# Substitutions in a minibinder against GTP cyclohydrolase 1

The target was GTP cyclohydrolase 1 from Pseudomonadota.

Target sequence: MKTPKRVVDAYKEFFEGYSQNPDEILSKTFEEVEGYDEMVLIKNIRLESHCEHHIVPILGIAHVAYMPNKRVVGISKLARLVDVYAKRLQIQETLTSQIAETIQRVLDPLGVAVIIDASHQCMTTRGVHKPESSTVTKRMLGVFKDDAEIRSEFMQLIS

Starting binder sequence: GDEEEKELEKALKELLRVLARSGDEKAKQAVADAILKWYDDSEGMKKALRKIADKYPDVKKAIEKFIDGMDKYEQ

Computed backbone of the complex, before any changes:
């Protein structure tokens, strides 16, 4: 019996991230680069998620950075982490925090910064469509929270 | 048909809404794992969903409606 396409597509949009383990995505690291002490940043990660209240699209971008302590991961792993959390029913603030907290937990970095800039269909009015409206959420941990120069560098790099 | 598939999609979206409102991450994961079985074994998926419905009362009605939609689609 073939699974209907509409159900397959809905699973990939709303459930697929629940079947993946976020911590395992980051589990392989490169400790041989101990001593690397500069920010690792991946920016402009496209994301599509869905608001858990009304199942409307959340469309936008994520910027993800950490300051390494001992562990560095491949850059593609950060983008995949974003996708795992985005392919769930979400609240943008929760999505932002989940990404940051997973990086903090698994990599034990000196700090983490995550910014999501996304639009929500539930924030537009019927008859007046404002596709340029967006919501910015951020989560700053460690040195990104405590050191204004590091935070400023991050903000300038993603601008 | 197309009408049965649209009704099934609607039932799935309602199940998603009920799961989201429940806040039960274990129930969300269990349902996701069960739906994944559908690609190979739709009867196995229905059995898994019925067990989930028994374990998680808040989502039981939505799960049962989804199973009913599957049964109609498969006829």
């Amino acid at each position: 019996m073939k699974t209907p396409k509409r159900v397959v597509d809905a699973y990939k949009e709303f459930f697929e991230g629940y079947s993946q383990n976020p911590d395992e995505i980051l589990s392989k690291t490169f400790e041989e680069v101990e001593g690397y002490d500069e920010m690792v940043l991946i920016k402009n990660i496209r994301l599509e998620s869905h608001c858990e209240h009304h199942i409307v699209p959340i469309l936008g971008i994520a910027h993800v950075a950490y300051m390494p302590n001992k562990r560095v991961v491949g850059i593609s792993k950060l983008a995949r982490l974003v996708d795992v959390y985005a392919k769930r029913l979400q609240i943008q603030e929760t999505l932002t925090s989940q990404i940051a907290e997973t990086i903090q937990r698994v990599l034990d970095p000196l700090g983490v910064a995550v910014i999501i800039d996304a639009s929500h269909q539930c924030m537009t009015t019927r008859g007046v469509h404002k596709p340029e409206s967006s919501t910015v959420t951020k989560r700053m941990l460690g040195v990104f929270k405590d050191d204004a120069e590091i935070r400023s560098e991050f903000m300038q790099l993603i601008s | 048909g197309d009408e049965e598939e649209k009704e099934l999609e609607k039932a799935l979206k309602e199940l998603l809404r009920v799961l989201a409102r429940s806040g039960d991450e274990k129930a969300k994961q269990a349902v996701a794992d069960a739906i994944l079985k559908w690609y190979d074994d739709s009867e196995g998926m229905k059995k898994a969903l019925r067990k989930i419905a028994d374990k998680y009362p808040d989502v039981k009605k939505a799960i049962e409606k989804f199973i009913d939609g599957m049964d109609k689609y498969e006829q």

Every structure and effect was a computed prediction, with nothing measured in a laboratory.

## Round 1

R17W and V31M together were predicted to weaken binding relative to the starting binder, which remained the working design. Binder R17 had rested against target I55, and binder V31 against target F15. The variant could not be placed reliably on the target, so whether the bulkier side chains crowded these sites was unresolved.

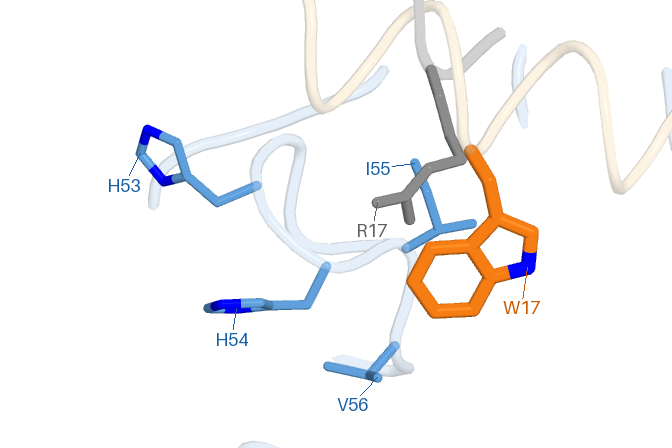
R17W is shown with target H53, H54, I55 and V56, with the old side chain gray, the new one orange and target residues blue. Throughout, dashed lines are the polar contacts of just the one model drawn; the text goes by what most predictions agree on, which may be fewer bonds.

## Round 2

Combining E5Q, R17G and I35R was predicted to weaken binding greatly, and the variant was dropped. The original side chains had met target P4 and R6 (from E5), I55 (from R17), and Y11 and F15 (from I35). No dependable complex emerged. Placing a charge against aromatic rings or a flexible glycine in a helix may have been costly.

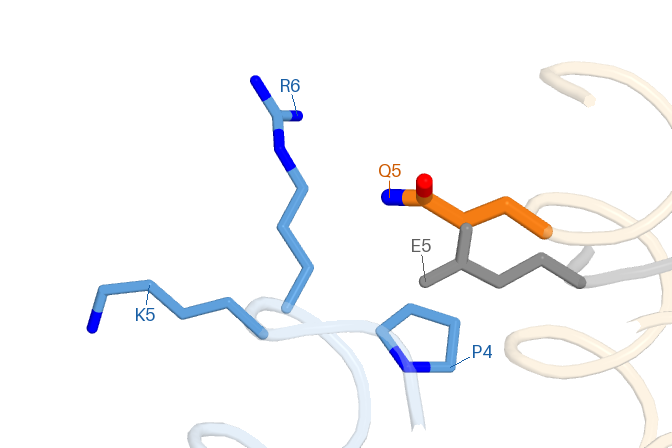
E5Q is shown with target P4, K5 and R6.

## Round 3

L8I, E9Q and A20M left predicted binding about the same and were not kept. Binder I8 still met target V7, while M20 added target C51 to the contacts with E52 and L89. The neutral Q9 lost the salt bridge to target R6 and touched V7 instead. The binder shifted, and gains and losses may have cancelled.

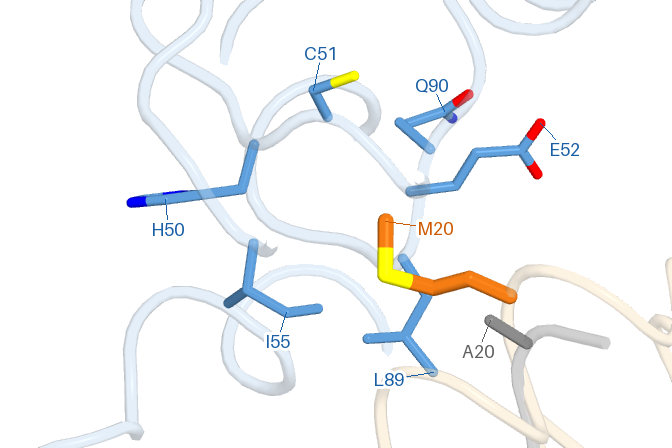
A20M is shown with target H50, C51, E52, I55, L89 and Q90.

## Round 4

With L16A and A20F, predicted binding was essentially unchanged, and the working design stood. The smaller A16 retained target F14 and F15 but lost L89, while F20 reached target Q90 in addition to E52 and L89. Elsewhere, binder I35 lost target F15, possibly offsetting the ring's extra reach.

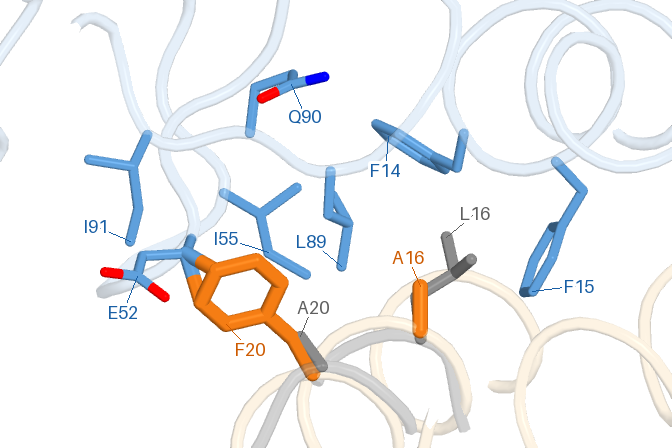
A20F and L16A are shown with target F14, F15, E52, I55, L89, Q90 and I91.

## Round 5

L16A, Y39K and E64D were predicted to strengthen binding greatly, and all three entered the working design. Binder A16 kept leucine's contacts with target F14, F15 and L89, while nearby L12, K13 and L15 gained target Y11, F14 and F15, respectively. Binder Y39 had lain against target V8, whereas K39 only grazed target T3. Position 64 had no stable contact before or after.

A smaller residue at 16 may have let the binder's first helix settle against the target's aromatic rings. However, L16A had brought no net gain alongside A20F in round 4, so it could not be credited alone.

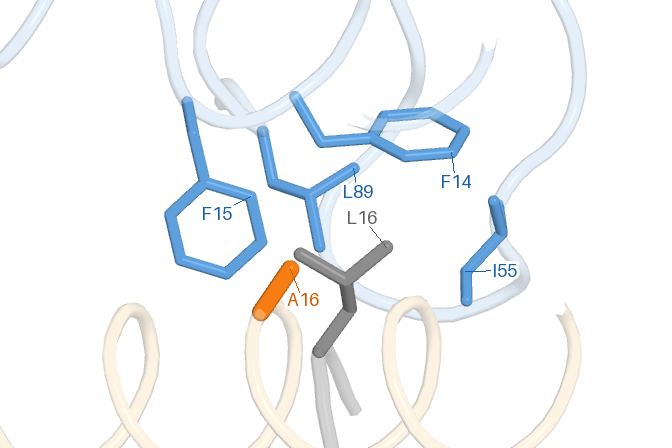
L16A is shown with target F14, F15, I55 and L89.

## Round 6

K6L and E74D made no appreciable difference to predicted binding and were set aside. Binder L6 leaned on target R6, which lysine had only brushed, and D74 preserved both the negative charge and the contact with target M1. Any benefit may have been balanced by binder L12 losing target Y11 and binder A16 losing target F14.

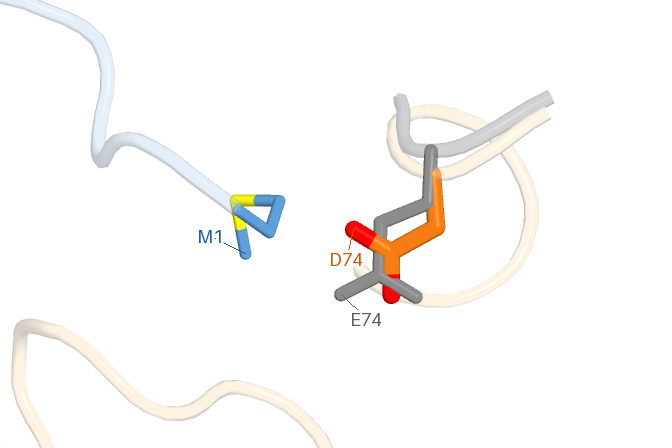
E74D is shown with target M1.

## Round 7

K28I, A32I and D33Q were predicted to weaken binding and were not adopted. I28 added target F15 to its Y18 contact, I32 exchanged target Y18 for Y11 while keeping F15, and Q33 lost a marginal contact with target S19. Binder L15 and A16 lost target F15 and L89, respectively, suggesting that branched side chains on the second helix disturbed the fit of the first.

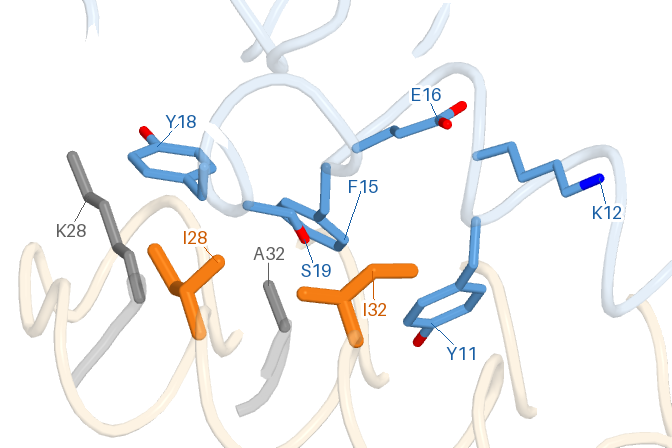
A32I and K28I are shown with target Y11, K12, F15, E16, Y18 and S19.

## Round 8

For R17N with A20Y, the prediction was much weaker binding, so neither was retained. N17 stayed against target I55, but its hydrogen bond went to the backbone of target E52, where arginine's had gone to H53. Y20 reached beyond target E52 to L89, Q90 and I91, hydrogen bonding to the backbone of the latter two. These richer contacts did not explain the decline.

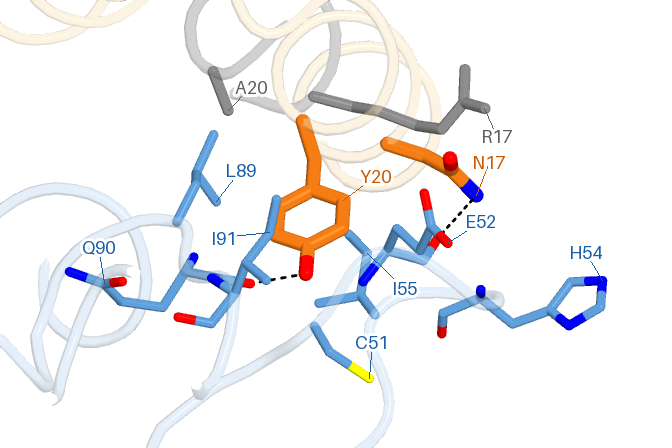
A20Y and R17N are shown with target C51, E52, H54, I55, L89, Q90 and I91.

## Round 9

Pairing A20F with G69A was predicted to strengthen binding, and both joined the working design. Binder A20 had touched only target E52, whereas F20 also met L89 and I91, hydrophobic partners suited to a phenyl ring. Position 69 had no stable target contact either way, although alanine may have steadied the binder's fourth helix. The two contributions were not separated.

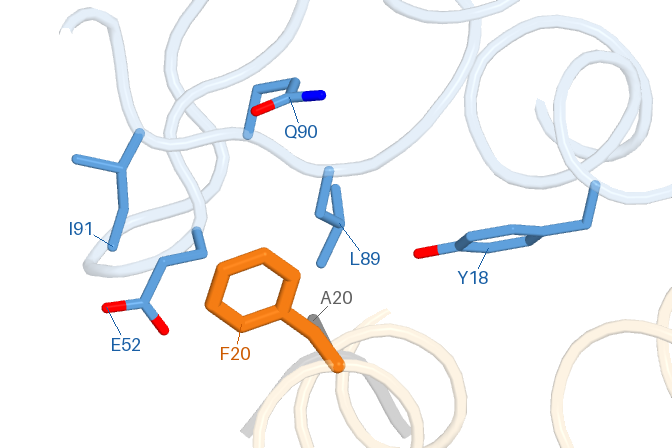
A20F is shown with target Y18, E52, L89, Q90 and I91.

## Round 10

K13R and Y73K were predicted to weaken binding sharply and were discarded. R13 kept target F14 but replaced packing against target I55 with a hydrogen bond to its backbone. Binder Y73 had covered target M1 and P4 and hydrogen bonded to the K2 backbone, whereas K73 merely skimmed P4. A flexible, charged chain was probably a poor substitute for that ring, though K13R may also have contributed.

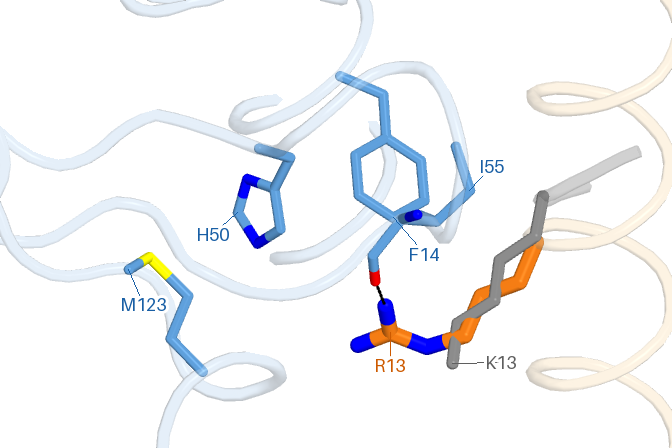
K13R is shown with target F14, H50, I55 and M123.

## Round 11

Introducing A16F, Y73L and E74L greatly weakened predicted binding, leaving the working design as it was. F16 kept target F15 and gained Y18 but lost F14 and L89. L73 made only glancing contact with the target's N-terminus, and L74 moved from target M1 to K2. The binder shifted and its L12 lost target A10 and F14, consistent with excess bulk at 16, a loosened hold at 73, or both.

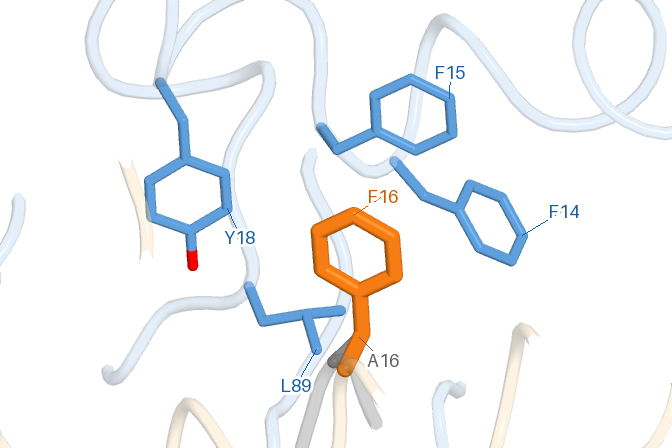
A16F is shown with target F14, F15, Y18 and L89.

## Round 12

E9Y, R21N and M45N were predicted to weaken binding substantially, and none was kept. Y9 traded the salt bridge with target R6 for contact with A10. N21 lost the salt bridge with target E52, and N45 lost methionine's contact with target Y11. Lost charge pairing and lost hydrophobic cover were both plausible causes.

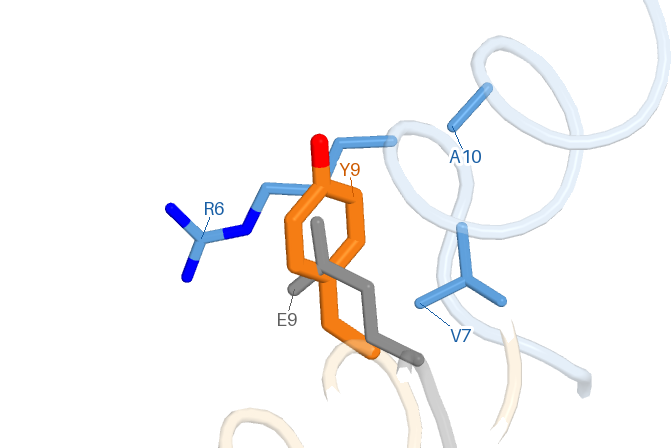
E9Y is shown with target R6, V7 and A10.

## Round 13

The variant carrying A16P, F20A and R21K was predicted to bind far more weakly and was dropped. P16 retained target F14, F15 and L89, although proline can distort a helix. A20 lost target L89 and I91, and K21 scarcely reached target E52, arginine's salt-bridge partner. Any of these changes could have contributed.

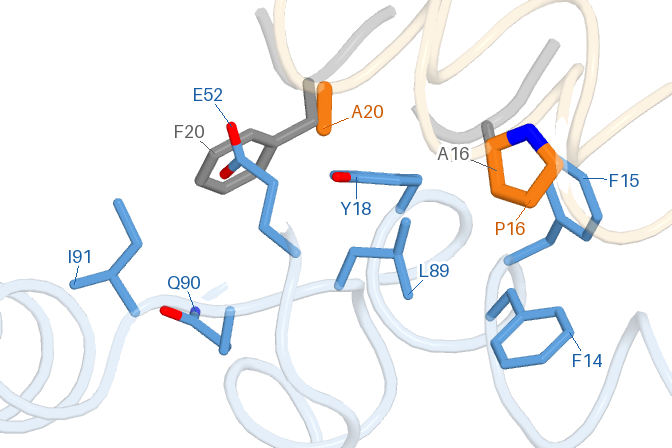
A16P and F20A are shown with target F14, F15, Y18, E52, L89, Q90 and I91.

## Round 14

R21K with K39A was predicted to weaken binding severely, so the working design was retained. K21 kept its positive charge but not the salt bridge to target E52, perhaps because lysine lacks arginine's reach and broad guanidinium group. Binder K39 lay against target Y11 in the working design, whereas A39 only brushed target T3. Binder L12 also lost target Y11 and F14.

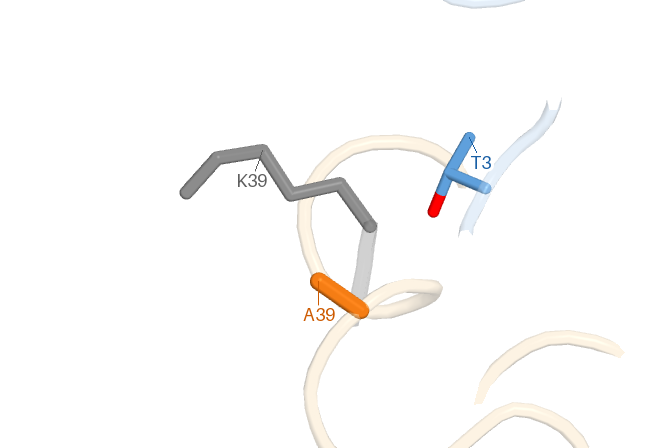
K39A is shown with target T3, with the old binder laid onto the new pose.

## Round 15

Together, L12W, F20L and E74M greatly weakened predicted binding and were not carried forward. Binder L12 had nestled among target A10, Y11, F14 and F15, while F20 had met target E52, L89 and I91, and E74 target M1. Tryptophan may have been too large for its site, but the modelled complex was too uncertain to tell.

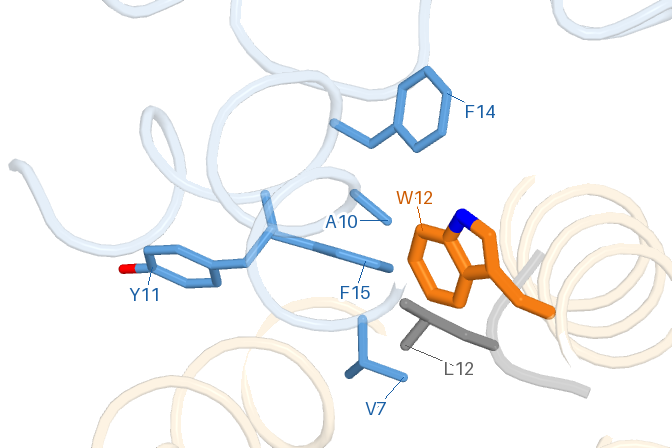
L12W is shown with target V7, A10, Y11, F14 and F15.

## Round 16

F20A and R21K were predicted to weaken binding greatly and were set aside. As in round 13, A20 gave up target L89 and I91, and K21 made only faint contact with target E52. Proline at binder position 16 was therefore not needed for a large decline, although the effects at 20 and 21 remained entangled.

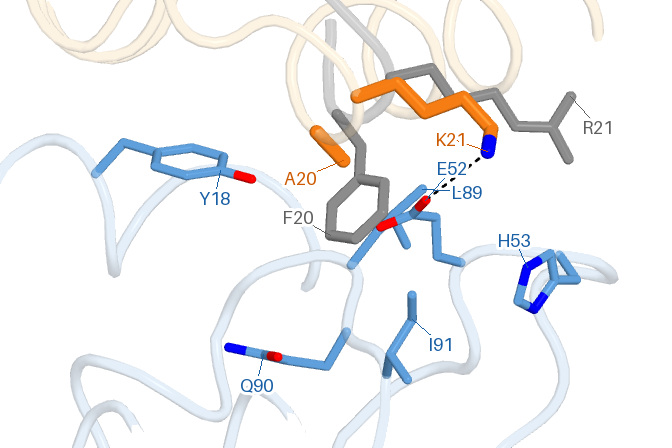
F20A and R21K are shown with target Y18, E52, H53, L89, Q90 and I91.

## Round 17

With E5T and F20E, binding was predicted to weaken sharply, and neither was adopted. T5 preserved the contact with target P4. E20 gained a hydrogen bond to target Y18 but lost L89 and I91 and placed a negative charge beside target E52. Repulsion and lost hydrophobic packing were the likeliest explanation, though a contribution from E5T was not excluded.

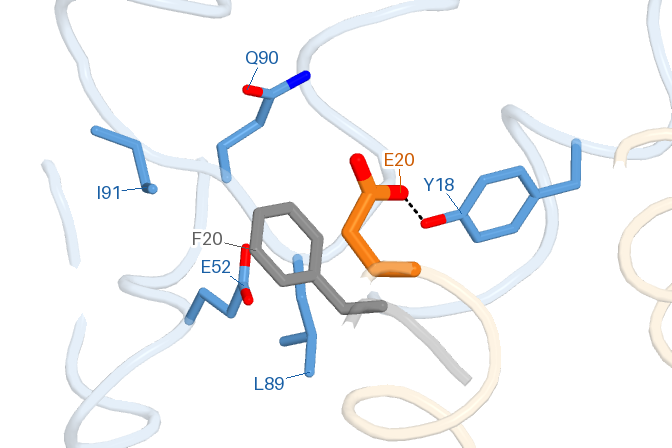
F20E is shown with target Y18, E52, L89, Q90 and I91.

## The resulting design and the target's preferences

The best design overall came from round 9 and carried L16A, A20F, Y39K, E64D and G69A. It was predicted to bind far more strongly than the starting binder, with a confidently modelled interface.

Final binder sequence: GDEEEKELEKALKELARVLFRSGDEKAKQAVADAILKWKDDSEGMKKALRKIADKYPDVKKAIDKFIDAMDKYEQ

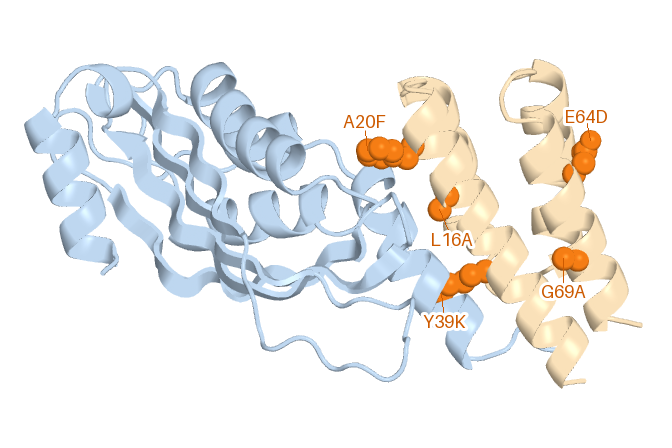
The whole final complex is shown with the target pale blue, the binder pale orange and side chains that differ from the start as orange spheres.

Because substitutions were always made in groups, preferences at single positions were inferred. The predictions favored a close hydrophobic fit over target Y11, F14 and F15, centered on a medium-sized L12 and a small A16 in the binder and supported by its L19, A32, I35, M45 and F66. Aromatic binder residues flanked this core, with F20 against target L89 and I91, and Y73 against target M1 and P4. The favored polar arrangement paired binder E9 with target R6 and binder R21 with target E52, while binder R17 lay along target I55 and hydrogen bonded to the H53 backbone.

The predictions disfavored binders with large rings at 12 or 16, proline at 16, a charge at 20 or 35, or replacements for R17, R21 or Y73. Even lysine failed to preserve the salt bridge at 21, and extra contacts, such as those of Y20, did not guarantee stronger predicted binding.